# Recognition of a DUF4178 domain by a helical minibinder

The surface covered by this binder combines exposed strands, a loop bearing histidine and arginines, and a patch of methionine, proline and aromatic side chains. It belongs to a DUF4178 domain-containing protein from a Gemmatimonadota bacterium.

The target sequence, possibly one domain of that protein: MPEAPQWARVRGEVNCHVRRGAWYEVLRLTPEDAVLEVNRQPVRLERASLEIVPRRPERWSVVDRPRDSVDMPMSWGSRYVVCPRCCHRQSLSGQPAQLPCAMCGGVFAIAWDDHP

The starting binder, 73 residues long: GVMTIEELEKRVKKLKKEIEKFKEEYRRLKREGKEKEAEEVLKRLIKFMREKVVDYDDAKFIKEGFLEEVKNQ

Structure prediction before any mutation:
């Protein structure tokens, strides 16, 4: 049987120009590298830069305002969330337990205890 | 083929440069009082970013930050 795909997110301390907080399907994995499906573009990243899990995540990633985010809208405050299904980024009010995605319509819990 | 992080970085830099060119042209036209031309440049920037933005971590924020700047003028 084919194995279920693994999923990867860039670790929060690493800037790889790939969307921080987003979970991408792992297309290929070696001891040193992973190839991720980033919006239909295979991208090779160092395995050490990634958090890899065996099943598709179903919770929003919470991303703290990046230090280099001079262009981030001030109306978004100190953090935002990233949809586990479609990678859409959304601003956030308060600390809700779950949130619908404005892009794909899915409703997911928020991973308040799991920062990238 | 498979894109390396170095190739992705180059693509992101080119995209940022294109966005800055649109922003500079918009600002120049606004200073010159050419409101209609400035609005057309803004429309072209929004279209350009809609077509290119999805791939890159900071490109969306560059767009949203500039749109807030425009809204507050």
């Amino acid at each position: 049987m084919p194995e279920a795909p693994q999923w990867a997110r860039v670790r929060g301390e690493v800037n790889c120009h790939v969307r921080r907080g987003a979970w991408y399907e792992v297309l290929r994995l070696t001891p040193e590298d992973a190839v991720l499906e980033v919006n239909r573009q295979p991208v090779r990243l160092e395995r050490a830069s990634l958090e890899i899990v065996p099943r598709r995540p179903e919770r929003w990633s919470v991303v703290d305002r990046p230090r280099d985010s001079v262009d981030m809208p001030m109306s978004w405050g100190s953090r935002y969330v990233v949809c586990p299904r479609c990678c859409h980024r959304q601003s956030l009010s308060g600390q809700p337990a779950q949130l619908p995605c404005a892009m794909c319509g899915g409703v997911f819990a928020i991973a308040w205890d799991d920062h990238p | 083929g498979v894109m390396t992080i170095e190739e992705l970085e180059k693509r992101v830099k080119k995209l940022k440069k294109e966005i800055e060119k649109f922003k500079e042209e918009y600002r120049r036209l606004k200073r010159e009082g050419k409101e209609k031309e400035a609005e057309e440049v803004l429309k072209r920037l929004i279209k350009f970013m809609r077509e290119k933005v999805v791939d890159y971590d900071d490109a969306k924020f560059i767009k949203e930050g500039f749109l807030e700047e425009v809204k507050n003028q």

Each round changes the best design so far, called the reference, and is judged against it. All structures, and all gains, losses and ties, are computed estimates rather than measurements.

## The amino terminus and the target strands

Round 1 puts tryptophan in place of Val2 and serine in place of both Met3 and Asp55. Val2 rests against target Val35, Pro42, Val43 and Arg44. Met3 touches target Gln41 and pairs its backbone with Pro42 and Arg44, while Asp55 hydrogen-bonds to target Asn39. The variant is predicted to bind far worse and is dropped. It has no reliable placement on the target, so crowding by tryptophan and loss of the aspartate are only possible causes.

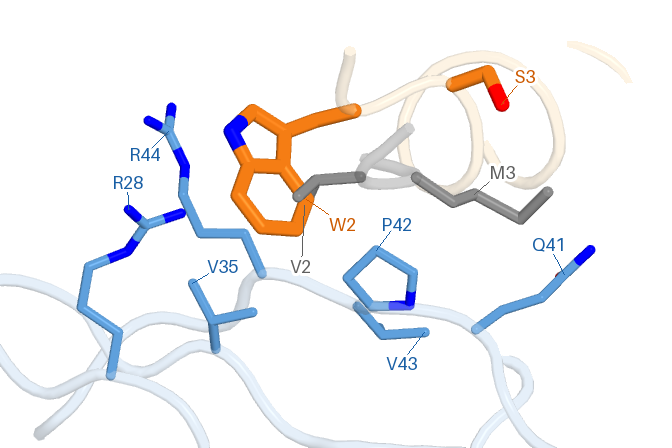
Tryptophan in place of Val2 and serine in place of Met3 near target Val35, Pro42 and Arg44, with old side chains gray, new ones orange and target residues blue. The close-ups each come from a single predicted structure, whose polar contacts are dashed; the text follows the consensus of the predictions, so the two can differ.

## The faces of the first and third helices

In round 2, the third helix receives serine in place of Phe61, aspartate in place of Glu64 and glutamine in place of Gly65. Phe61 sits among target Asp71, Met72, Pro73, Trp76, Tyr80 and Arg89. Glu64 meets target Pro73, which Gly65 only grazes. This design comes out behind in the prediction, with an uncertain pose. Removing a ring from a largely hydrophobic pocket is a plausible cause, though that change is not tested alone.

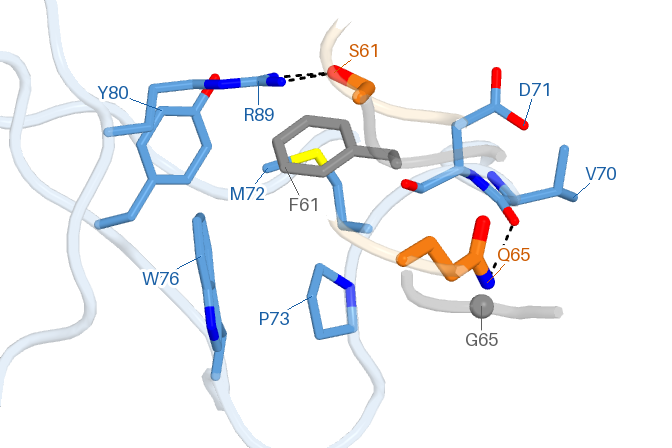
Serine in place of Phe61 and glutamine in place of Gly65, with target Met72, Pro73, Trp76 and Tyr80.

Round 3 tries alanine in place of Val2, glutamate in place of Leu8 and methionine in place of Glu9. Val2 covers the target strands, and the other two reach from the first helix to target His17. Predicted binding weakens greatly. No dependable structure emerges, so the loss cannot be divided between the two sites.

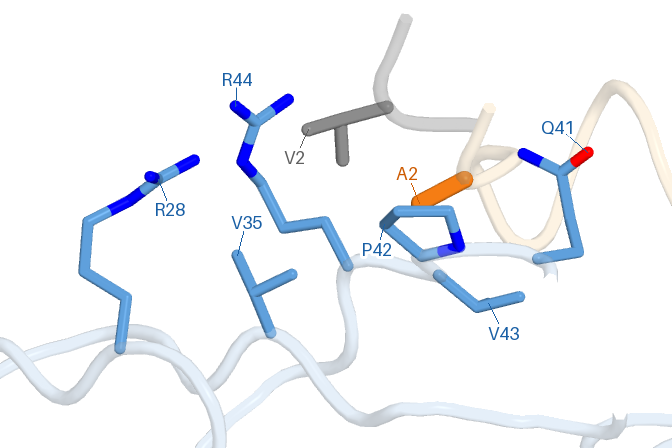
Alanine in place of Val2 near target Val35, Pro42 and Val43, with the variant overlaid on the reference pose.

Round 4 makes one change, leucine in place of Lys23, a first-helix residue at the fringe of target Asp71. The change is predicted to weaken binding, and the pose is unresolved. So faint a contact explains little, although the lysine may attract the aspartate from a distance.

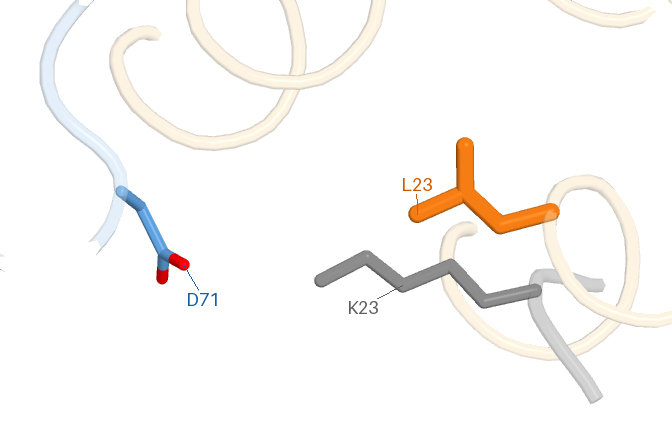
Leucine in place of Lys23 beside target Asp71.

Round 5 places lysine at Glu68, which lies against target Pro73 and hydrogen-bonds to Ser75. The variant is predicted to bind worse, leaving the starting design as the reference. Its contacts cannot be assigned with confidence. Target Ser75 lies near the start of a helix, where free backbone NH groups generally welcome a carboxylate, and lysine probably cannot fill that role.

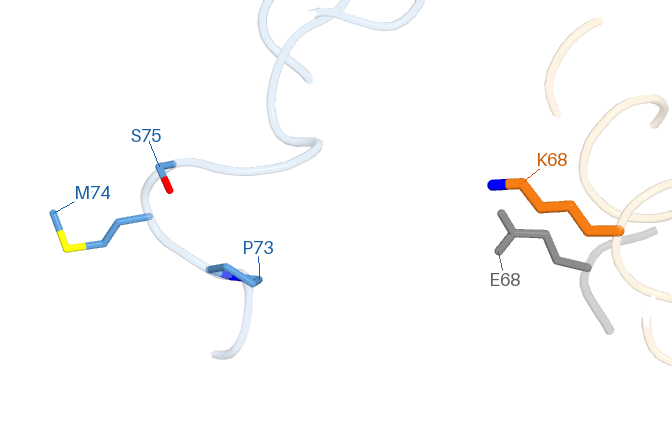
Lysine in place of Glu68, with target Pro73, Met74 and Ser75.

## The loop before the third helix and its surroundings

Round 6 combines valine in place of Ile5, lysine in place of Val54 and tyrosine in place of Lys60. Ile5 contacts target Cys16 and Leu45. Val54 touches target Asn39 and bonds through its backbone to Arg19, and Lys60 scarcely reaches target Arg89. The combination comes out ahead in the prediction and becomes the reference.

Tyr60 now lies against target Arg89, and the Lys54 backbone bonds to both target arginines, while Val5 makes only light contact. The unchanged binder Asp55 gains a backbone hydrogen bond with target Arg19 and contact with Val38. An aromatic ring may suit a neighbouring arginine better than another positive charge does, but credit belongs to the changes as a group.

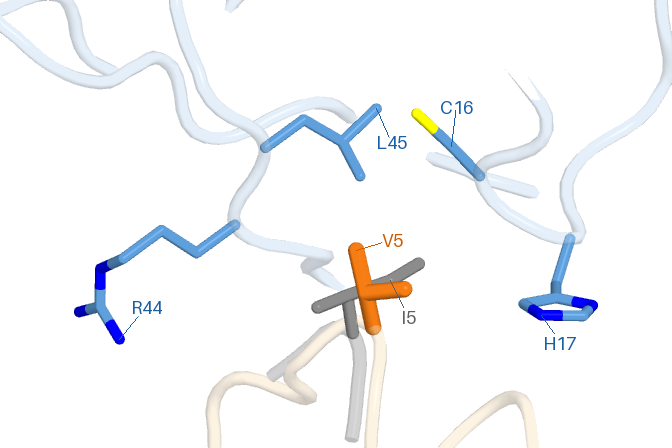
Valine in place of Ile5 near target Cys16, His17, Arg44 and Leu45.

Round 7 introduces tyrosine in place of Leu8, threonine in place of Asp55 and glutamine in place of Asp57. In this reference Leu8 touches target Val43, while Asp55 and Asp57 form salt bridges with target Arg19 and Arg89, respectively. The design falls far behind in the prediction and finds no convincing pose. Taking the acidic partners from both arginines is a likely reason, and the bulk of tyrosine may add to it.

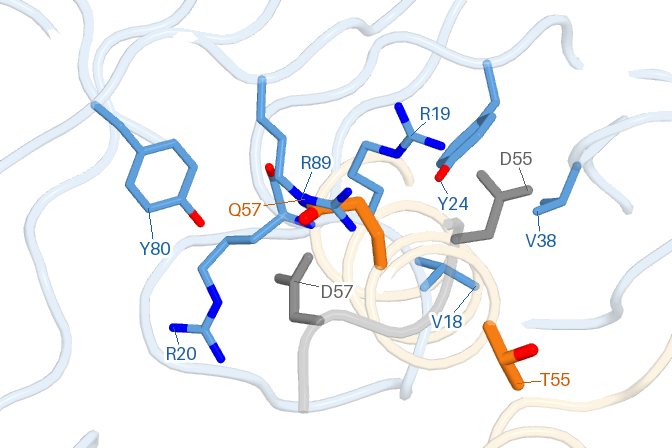
Glutamine in place of Asp57 and threonine in place of Asp55, overlaid on the reference pose near target Arg19, Arg20 and Arg89.

Round 8 has lysine in place of Arg11, alanine in place of Tyr60 and threonine in place of Ile62. Arg11 brushes target Gln41, Tyr60 leans on target Arg89, and Ile62 meets target Asp71. Together the changes are predicted to weaken binding. Thr62 gains a hydrogen bond to Asp71, but Ala60 hardly reaches the target and Lys11 has no lasting contact. Binder Lys54 also loses its bond to target Arg89, and Phe61 its contact with target Trp76. The new bond apparently fails to offset this loosening.

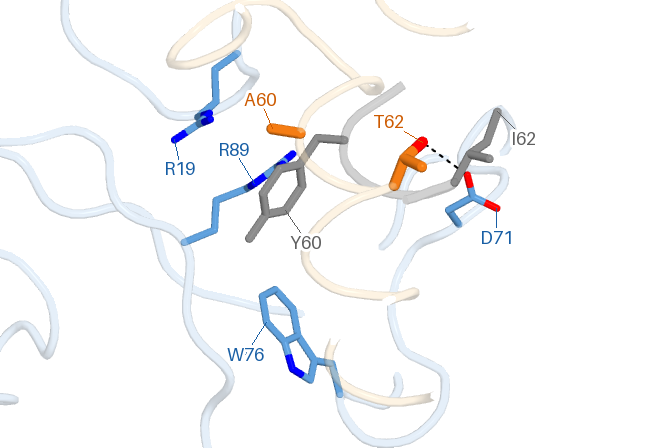
Alanine in place of Tyr60 and threonine in place of Ile62, with target Arg19, Asp71, Trp76 and Arg89.

Round 9 puts isoleucine in place of Val5, alanine in place of Lys54 and glutamate in place of Asp57. Val5 skims target Cys16 and Leu45, and the Lys54 backbone holds target Arg19 and Arg89. Asp57 bridges target Arg89 and the backbone of Arg20. Binding is predicted to be much worse, with no trustworthy pose. Glutamate keeps the charge but may be too long for this site, an inference the accompanying changes leave open.

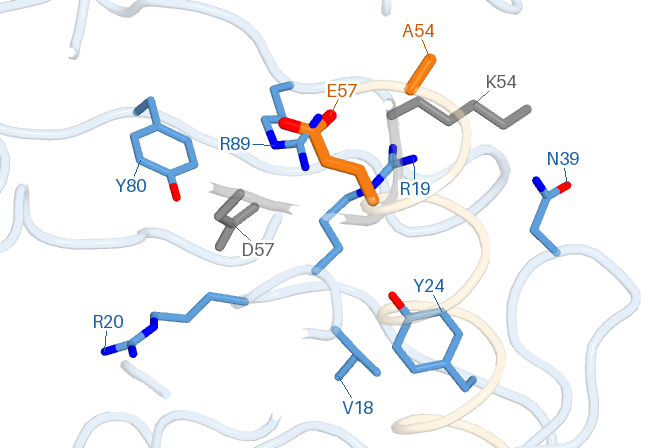
Glutamate in place of Asp57 and alanine in place of Lys54, overlaid on the reference pose near target Arg19, Arg20 and Arg89.

## The first helix and the target's histidine loop

Round 10 tests methionine in place of Val5, histidine in place of Glu9 and asparagine in place of Tyr56. Glu9 rests on target His17, which the other two only approach. The prediction is about level, and the reference stays. Met5 fits against target Cys16 and Leu45, and His9 hydrogen-bonds to target His17. Elsewhere, binder Leu8 leaves target Val43 and Glu68 loses its bonds to the target backbone, so gains and losses may cancel.

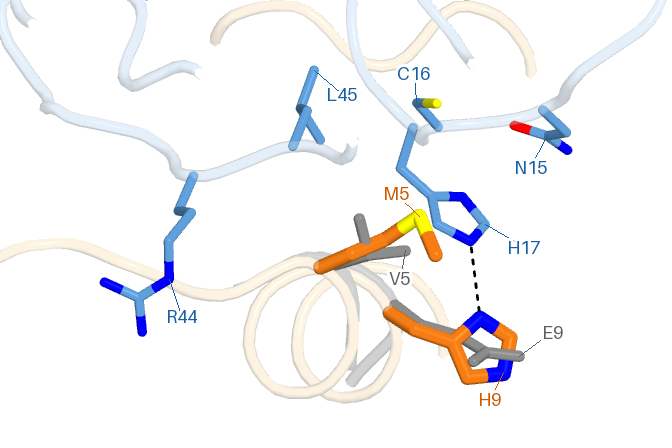
Methionine in place of Val5 and histidine in place of Glu9, with target Cys16, His17 and Leu45.

Round 11 brings arginine in place of Leu8, lysine in place of Glu9 and arginine in place of Lys16. Leu8 touches target Val43, Glu9 touches target His17, and Lys16 has no regular partner. These changes are predicted to strengthen binding and are all carried forward.

Arg8 keeps the contact with target Val43, extends along His17 and Val18, and hydrogen-bonds to the His17 backbone. Lys9 stays against that histidine, and Arg16 forms a salt bridge with target Asp71. Arginine may suit position 8 because its stem packs like leucine while its tip donates hydrogen bonds, although no single change is isolated.

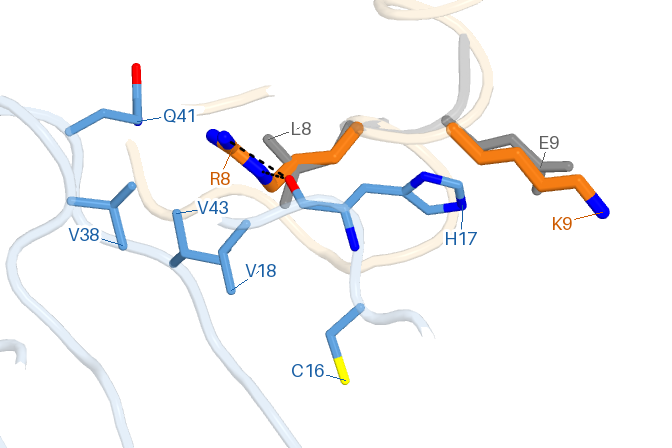
Arginine in place of Leu8 and lysine in place of Glu9, with target His17, Val18 and Val43.

## The aromatic pocket and the strand edge

Round 12 puts aspartate in place of Tyr60, isoleucine in place of Phe61 and arginine in place of Glu68. Tyr60 flanks target Arg89, Phe61 fills the pocket, and Glu68 bonds to target Ser75. The variant comes out far behind in the prediction. Asp60 forms salt bridges with target Arg19 and Arg89, yet Ile61 retains only Arg89, and Arg68 has no stable contact. Binder Arg16 also loses its salt bridge. The new charge pairs seem a poor exchange for the vacated pocket and lost bonds.

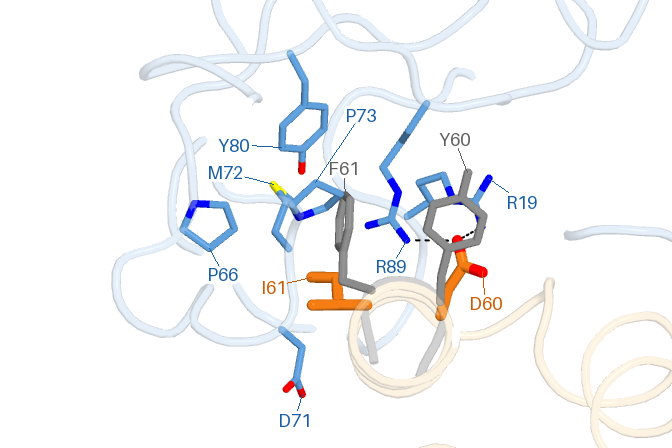
Isoleucine in place of Phe61 and aspartate in place of Tyr60, with target Arg19, Met72, Tyr80 and Arg89.

Round 13 tries methionine in place of Gly1, glutamate in place of Val2 and leucine in place of Met3. The Gly1 backbone bonds to target Gln41, while Val2 and Met3 run along target Pro42 to Arg44. Predicted binding is essentially unchanged, and the reference is kept. Glu2 makes salt bridges with target Arg28 and Arg44, Met1 loses the Gln41 bond, and Leu3 preserves the backbone pairing. That pairing may matter more than added salt bridges, which often yield little when exposed to water.

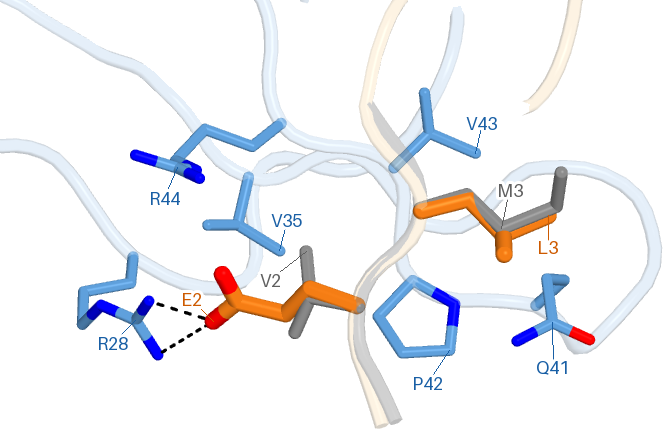
Glutamate in place of Val2 and leucine in place of Met3, with target Arg28, Pro42 and Arg44.

## From target Arg19 to Asp71

Round 14 changes one residue, with leucine in place of Asp55. The aspartate engages target Arg19 through both backbone and charge, hydrogen-bonds to Tyr24 and touches Val38. The change is predicted to weaken binding severely, and no credible pose remains. Leucine has a similar branched shape but no polar tip, which points to the carboxylate as the feature this site needs.

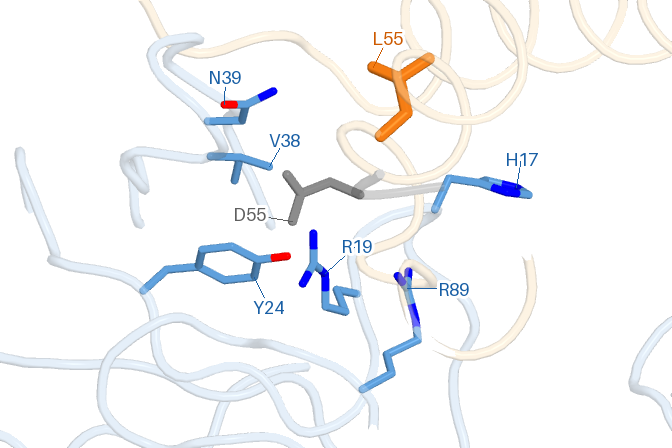
Leucine in place of Asp55, overlaid on the reference pose near target Arg19, Tyr24 and Val38.

Round 15 uses proline in place of Asp55, isoleucine in place of Phe61 and aspartate in place of Glu68. The old residues engage target Arg19, the aromatic pocket and Ser75, respectively. This design is predicted to bind far worse. Pro55, lacking both charge and backbone NH, gives up target Arg19 and bonds to Asn39. Ile61 meets target Met72, Trp76 and Arg89 but misses Pro73 and Tyr80, and Asp68 bonds to the target Met74 backbone. Given round 14, losing Asp55 could explain much of the decline.

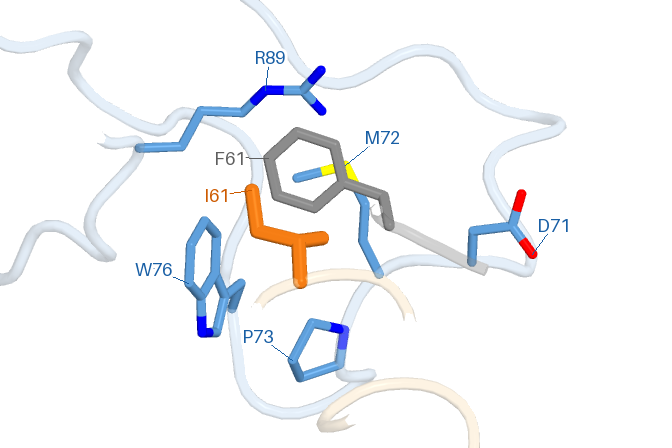
Isoleucine in place of Phe61 near target Met72, Trp76 and Arg89, with the reference binder overlaid on the variant's pose.

Round 16 puts alanine in place of Ile62, which lies against target Asp71. The variant is predicted to bind better and becomes the reference. Ala62 still touches Asp71, while binder Glu68 regains a bond to the target Met74 backbone and Lys54 loses one to target Asn39. The contacts do not clearly explain the gain, though a smaller side chain may let the helix settle with less crowding of the charged aspartate.

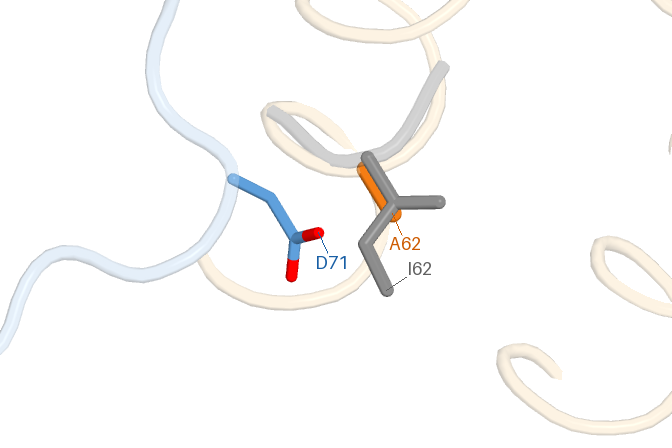
Alanine in place of Ile62 beside target Asp71.

## The interface as a whole

The best design is that of round 16, carrying Val5, Lys54 and Tyr60 from round 6, Arg8, Lys9 and Arg16 from round 11, and Ala62. It is predicted to bind far better than the start, with a confidently modelled interface.

Its sequence: GVMTVEERKKRVKKLRKEIEKFKEEYRRLKREGKEKEAEEVLKRLIKFMREKVKDYDDAYFAKEGFLEEVKNQ

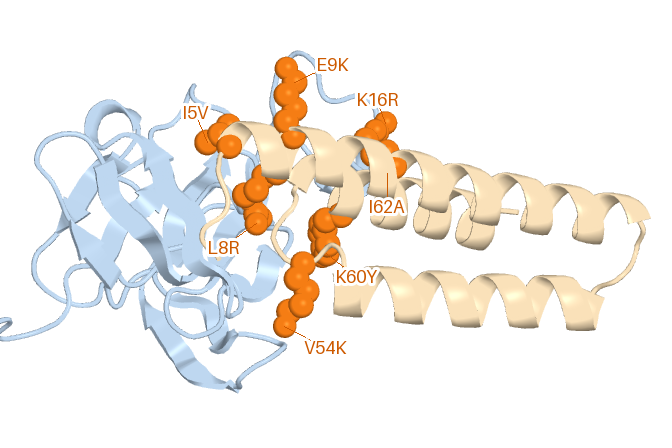
The whole final complex, with the target pale blue, the binder pale orange and side chains that differ from the start as orange spheres.

The predictions favor a binder with aspartates at positions 55 and 57 facing target Arg19 and Arg89, phenylalanine at 61 in the aromatic pocket, and tyrosine beside it at 60. They also favor alanine at 62, glutamate at 68 facing target Met74 and Ser75, and lysine over leucine at 23. Arginines at 8 and 16 suit the target's His17 loop and Asp71, while the amino terminus pairs with the strand edge and accepts some side-chain variety. Single changes support the choices at 23, 55, 62 and 68, and the rest are inferred from combinations.

The predictions argue against neutralizing the aspartates, removing the rings at 60 and 61, or putting a positive charge at 68. New salt bridges or hydrogen bonds elsewhere are not predicted to make up for such losses in the variants tried.